# A nanobody against an Mrr-like N-terminal domain protein

The target was a restriction system protein with an Mrr-like N-terminal domain, from a Poribacteria bacterium: MSITGKKELEKPILEILADGKEWERMALVVELASRLSLTDAELSEGLGGRHAETISKSKLYRYANRAMEDLQVDGFIENPEHGIWRIKT

The starting binder was this nanobody: QVQLVESGGGLVQPRGSLRLSCAASGFISSIIFMSWYRQAPGKEREMVSTIESDDGRTNYSDSVKGRFTISRDNAKNTVYLHMNSLKPEDTAVYYCNAVTLRERPWGQGTQVTVSS

The site comprised a helical face of the target (E10, K11, L14, E15, A18, D19) and neighbouring loop residues (G20, G75, F76, I87, K88, T89). Numbering is sequential along each chain rather than by an antibody scheme. All structures and binding effects here were computed, not measured.

At the start, binder I32 in CDR1 lay against target K11, L14 and E15, and F33 covered target L14, A18 and I87. In CDR2, T50 hydrogen-bonded to the backbone of target A18, and D54 formed a salt bridge with target K11. CDR3 spanned the helix and target F76, while framework Y37 and M47 met target T89 and G20, respectively.

## CDR2 and CDR3, across the helix and loops

The first step substituted E to V at position 52 and R to M at position 104, and the pair was predicted to bind far better. Binder E52 had rested on target A18, whereas valine lay against target E15. M104 kept arginine's contact with target F76 but gave up its hydrogen bond to the K88 backbone. Elsewhere, binder R57 gained a hydrogen bond to the backbone of target E15, while I32 eased off target L14 and V99 off target F76. Removing an acid near target E15 and a base near target K88 may have relieved repulsion, though neither substitution was tested alone. This became the working design.

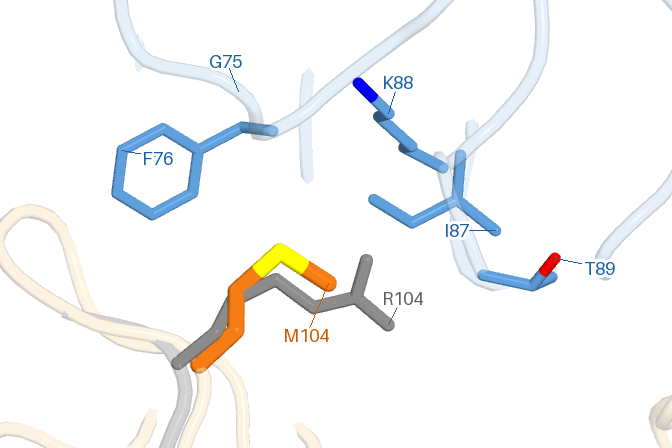
R to M at position 104, with the old side chain gray, the new one orange, and target G75, F76, I87, K88 and T89 blue. The close-ups each come from a single predicted structure, whose polar contacts are dashed; the text follows the consensus of the predictions, so the two can differ.

Next, T to A at position 50 with V to I at position 52 ranked far worse and was discarded. No reliable pose emerged, so only the old contacts could be read: T50 on target A18 and V52 on target E15. Alanine lacks the hydroxyl that presumably bonded to the A18 backbone, a plausible but unisolated cause.

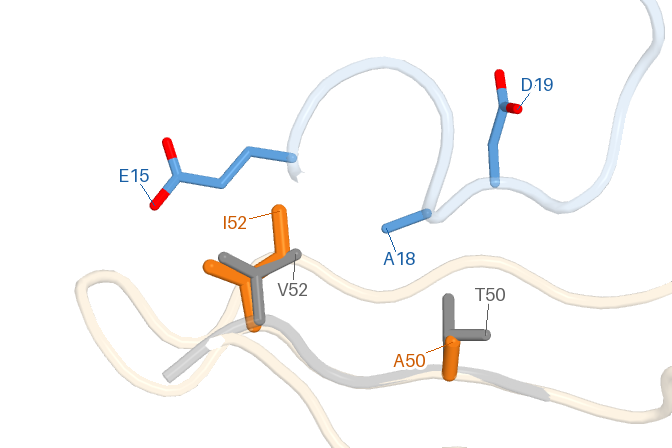
V to I at position 52 and T to A at position 50, laid onto the earlier pose beside target E15, A18 and D19.

Combining R to H at position 57, N to S at position 59 and L to W at position 101 made the modelled interaction much weaker. H57 lost the hydrogen bond to target E15, while S59 still met target D19. Binder L101 had lain against target E10 and K11, but tryptophan kept only K11, perhaps because a rigid ring fitted poorly along those side chains. Binder V99 regained target F76, yet the working design stayed as it was.

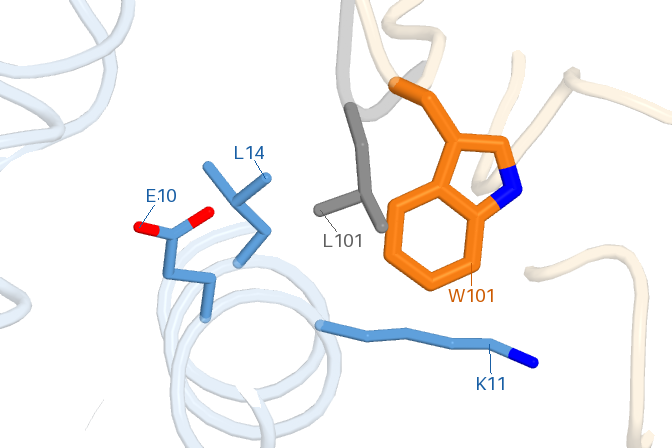
L to W at position 101, with target E10, K11 and L14.

## CDR1 on the helix face

On its own, F to L at position 33 was predicted to be strongly deleterious and was dropped. Phenylalanine had bridged target L14, A18 and I87, and the leucine variant could not be placed with confidence. Since leucine is also hydrophobic, this patch probably needed the breadth and flat face of the ring.

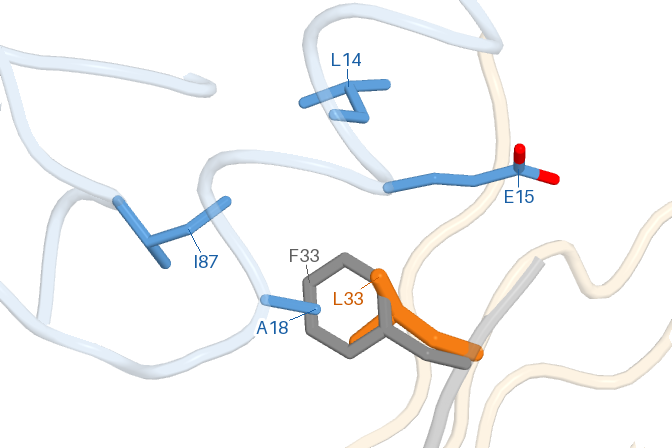
F to L at position 33, with target L14, E15, A18 and I87.

With I to P at position 32, the nanobody was much less likely to bind, by the model. Isoleucine had leaned on target K11 and E15, whose side chains offer nonpolar stems below their charged tips. The variant had no dependable pose; proline may have removed that packing or distorted CDR1. I32 stayed.

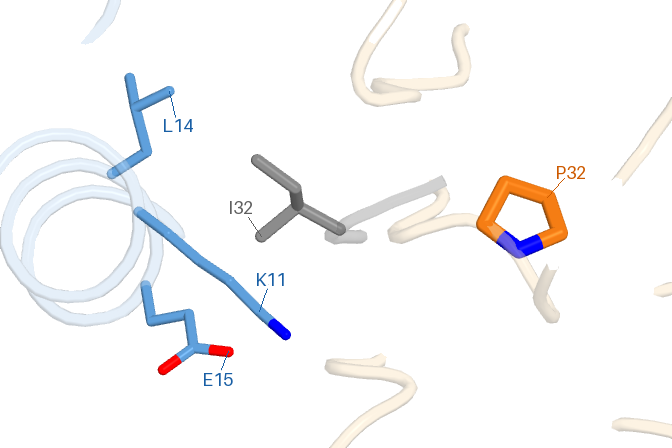
I to P at position 32, laid onto the earlier pose beside target K11, L14 and E15.

## The flanks, near target D19 and F76

The step pairing R to N at position 57 with T to Y at position 100 ranked far worse and was set aside. N57 made no lasting contact in place of the bond to target E15, and binder V52 also left E15. T100 had grazed target L14 and F76, and the larger tyrosine merely grazed F76. Binder I32 and V99 recovered their packing on target L14 and F76, so the contacts gave no clear culprit.

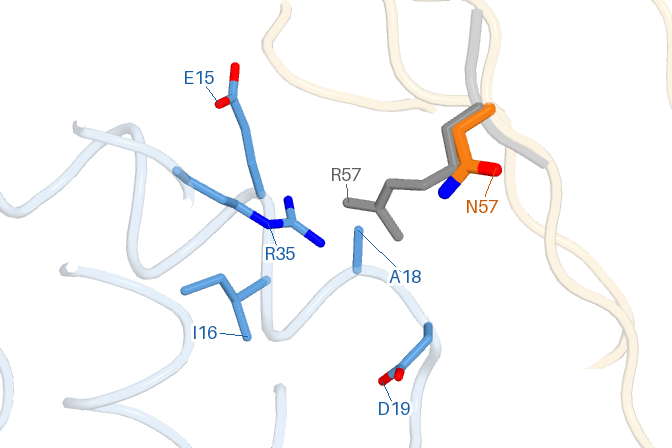
R to N at position 57, with target E15, I16, A18, D19 and R35.

Substituting M to N at position 104 greatly weakened the modelled interaction, so methionine was retained. Both side chains lay on target F76, and binder I32 and V99 even gained packing, so the contacts alone did not explain the loss. A short, polar amide is probably a poorer partner for an aromatic ring than a flexible thioether, and costs more to take out of water.

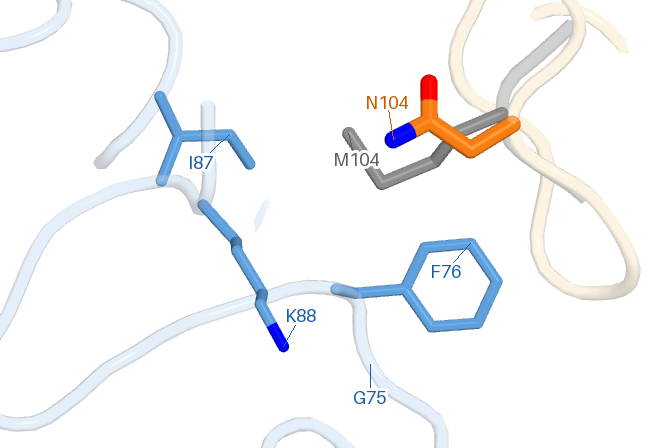
M to N at position 104, with target G75, F76, I87 and K88.

A variant carrying R to F at position 57, N to K at position 59 and E to P at position 103 was predicted to bind far worse and was not kept. Binder R57 had bonded to target E15, N59 had rested on target D19, and E103 had skimmed target F76. Lysine might have paired with D19, but without a trustworthy pose there was no evidence of that, nor any way to apportion the loss.

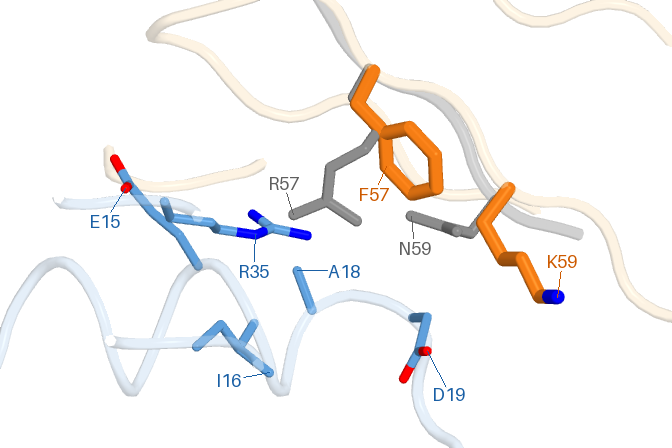
N to K at position 59 and R to F at position 57, with target E15, I16, A18, D19 and R35.

N to P at position 59 was predicted to be beneficial and entered the working design. Proline rested on target D19 just as asparagine had, and no other contact changed. The gain may have come from stiffening the backbone at the end of CDR2 in a shape that already suited the target.

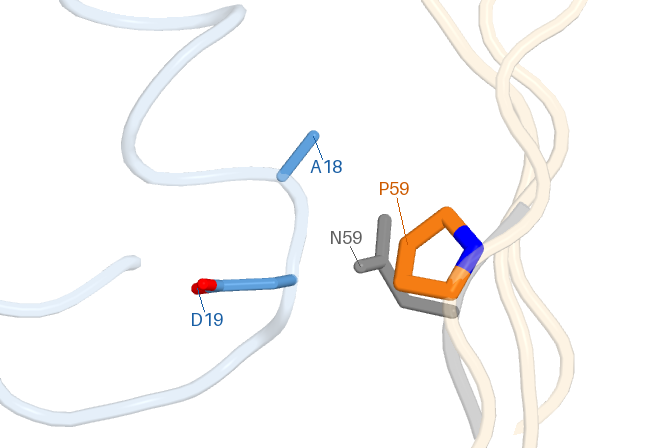
N to P at position 59, with target A18 and D19.

## The centre, around target L14 and A18

Together, S to R at position 35, T to A at position 50 and L to I at position 101 ranked far worse and were rejected. Binder S35 had only brushed target A18, and the arginine replacing it reached the backbone of target K88 with a hydrogen bond. Binder V99 also regained target F76. However, A50 lost the hydrogen bond and most of the contact with target A18, and I101 kept target E10 but lost K11. Both variants with A50 had now fared badly, which suggested, without proving, that the threonine mattered.

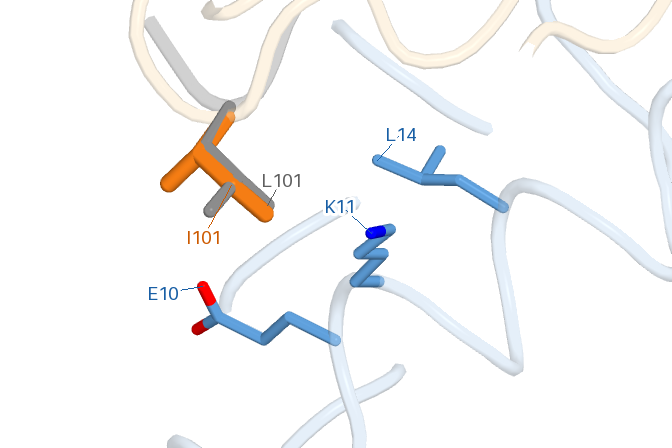
L to I at position 101, with target E10, K11 and L14.

T to W at position 50 left the design far less likely to bind, by the model, and threonine stayed. No convincing pose was found. Tryptophan probably could neither reproduce the bond to the backbone of target A18 nor fit where the two proteins approached so closely.

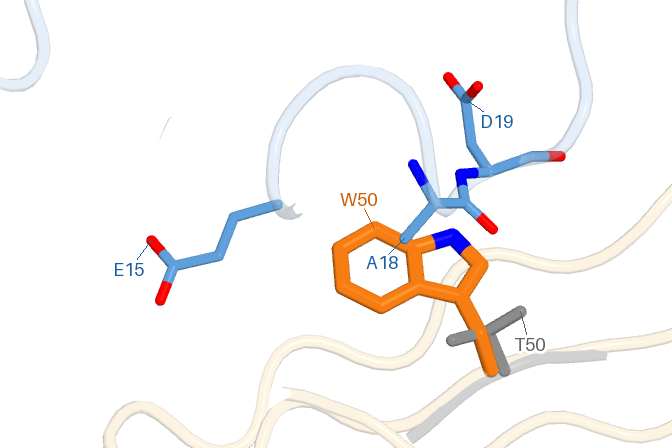
T to W at position 50, with target E15, A18 and D19.

When I to W at position 32, F to V at position 33 and M to H at position 104 came together, the modelled interaction got much weaker, and none was kept. The old residues had covered the target from K11 and E15 across to I87 and F76; their replacements had no settled pose. Given the earlier leucine result, losing the F33 ring may have been enough.

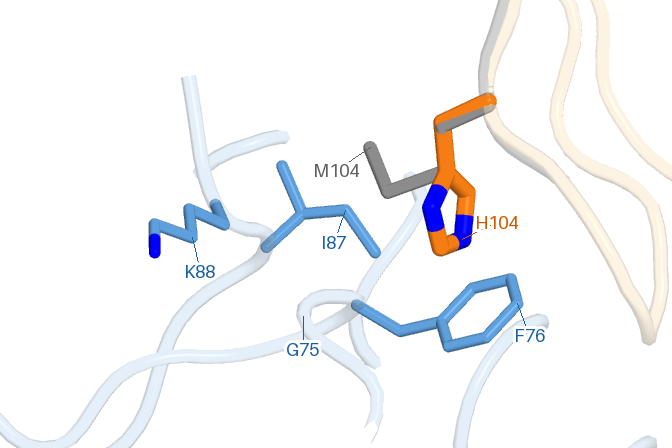
M to H at position 104, laid onto the earlier pose beside target G75, F76, I87 and K88.

F to V at position 33 with L to F at position 101 was predicted to be strongly deleterious and was also dropped. The pose was again uncertain. Valine was probably too small to span target L14, A18 and I87, and a ring at binder position 101 may have fitted target E10 and K11 less well than leucine.

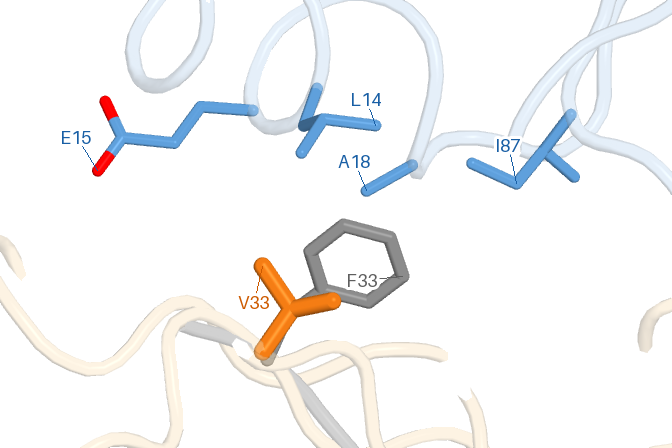
F to V at position 33, with target L14, E15, A18 and I87.

## Along the helix, from target K11 to D19

The next step made S to G at position 35, R to Y at position 57 and T to S at position 100, and was predicted to be about neutral. G35 lost a marginal contact with target A18, Y57 traded the bond to target E15 for a light touch on target D19 and R35, and S100 still grazed target L14 and F76. Binder T50 stopped packing against A18, while I32, M104 and W106 gained target L14, I87 and T89, respectively. Gains and losses may have cancelled, and the working design was unchanged.

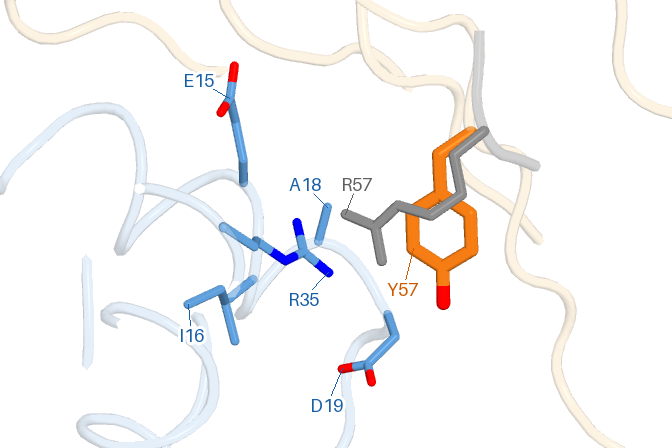
R to Y at position 57, with target E15, I16, A18, D19 and R35.

With I to H at position 32, V to N at position 52 and D to Y at position 54, the design ranked far worse and was abandoned. It could not be placed reliably. Polar groups had replaced the aliphatic side chains along target K11 and E15, and tyrosine could not keep D54's salt bridge to K11. Any of these could have contributed.

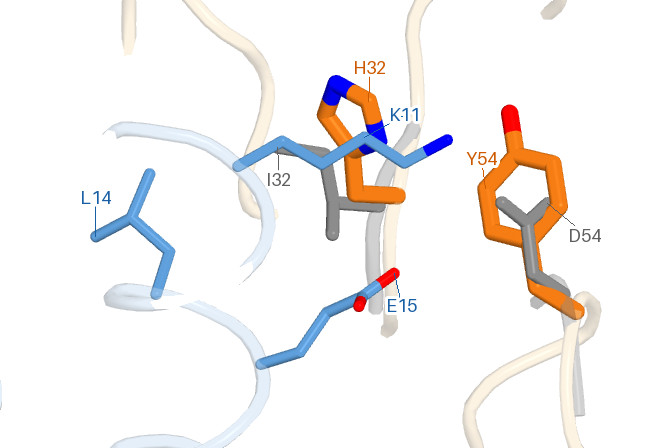
I to H at position 32 and D to Y at position 54, laid onto the earlier pose beside target K11, L14 and E15.

Combining V to L at position 52, R to Q at position 57 and R to E at position 102 made the modelled interaction stronger, and all were carried forward. Leucine lay on target E15 as valine had, Q57 held no steady contact, and E102, like the arginine before it, only skimmed target F76. The hydrogen bond from R57 to E15 was therefore dispensable here. Leucine may have fitted more closely, or removing binder R57 may have eased repulsion from target R35, but the step did not separate the substitutions.

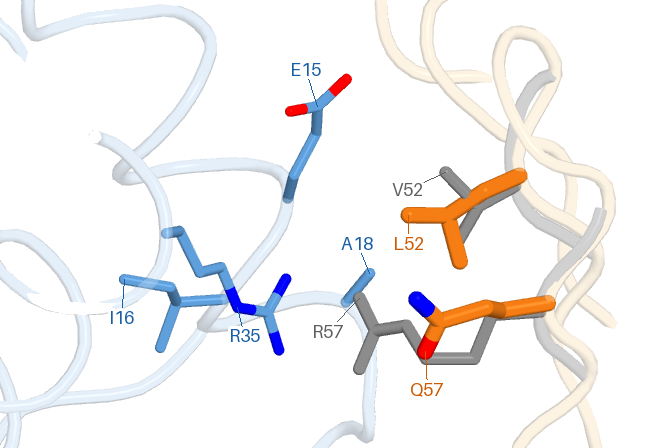
R to Q at position 57 and V to L at position 52, with target E15, I16, A18 and R35.

S to D at position 35 was predicted to bind far worse, so serine remained. Serine had scarcely reached target A18, yet the aspartate variant had no credible pose. A likely reason is the cost of burying an unpaired charge beside a nonpolar patch.

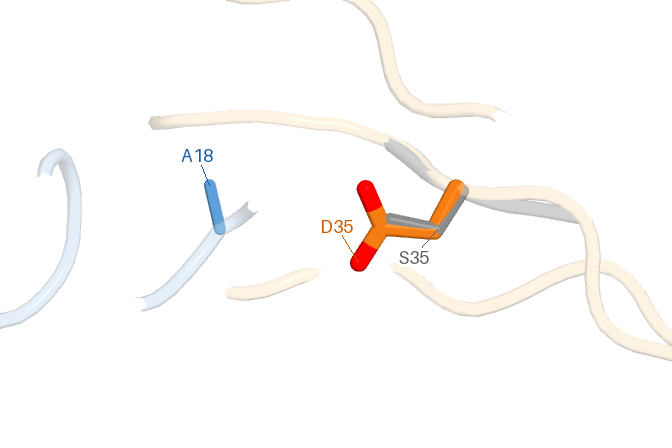
S to D at position 35, laid onto the earlier pose beside target A18.

## The interface as a whole

The best design overall carried L52, Q57, P59, E102 and M104, and ranked far better than the start, with a confidently predicted interface.

Its sequence was: QVQLVESGGGLVQPRGSLRLSCAASGFISSIIFMSWYRQAPGKEREMVSTILSDDGQTPYSDSVKGRFTISRDNAKNTVYLHMNSLKPEDTAVYYCNAVTLEEMPWGQGTQVTVSS

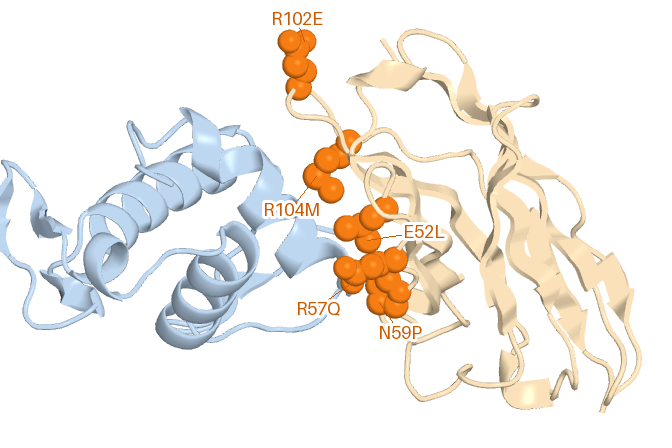
The final complex, with the target pale blue, the binder pale orange, and side chains that differ from the start as orange spheres.

The predictions favored a binder centred on an aromatic F33 over target L14, A18 and I87, beside a compact T50 hydrogen-bonded to the A18 backbone. Around these they favored nonpolar side chains, even against charged target residues: I32 on K11 and E15, leucine or valine at 52 on E15, P59 on D19, L101 on E10 and K11, and M104 on F76, I87 and K88. Binder D54 kept its salt bridge to target K11, and binder Y37, M47 and V99 added packing, though none of these was tested alone.

The clearest things to avoid, by the model, were a smaller side chain at binder position 33, bulk at 50, proline at 32, an acid at 35 and a short amide at 104. Alanine at 50 and aromatic rings at 101 also looked unfavorable, but were seen only alongside other substitutions.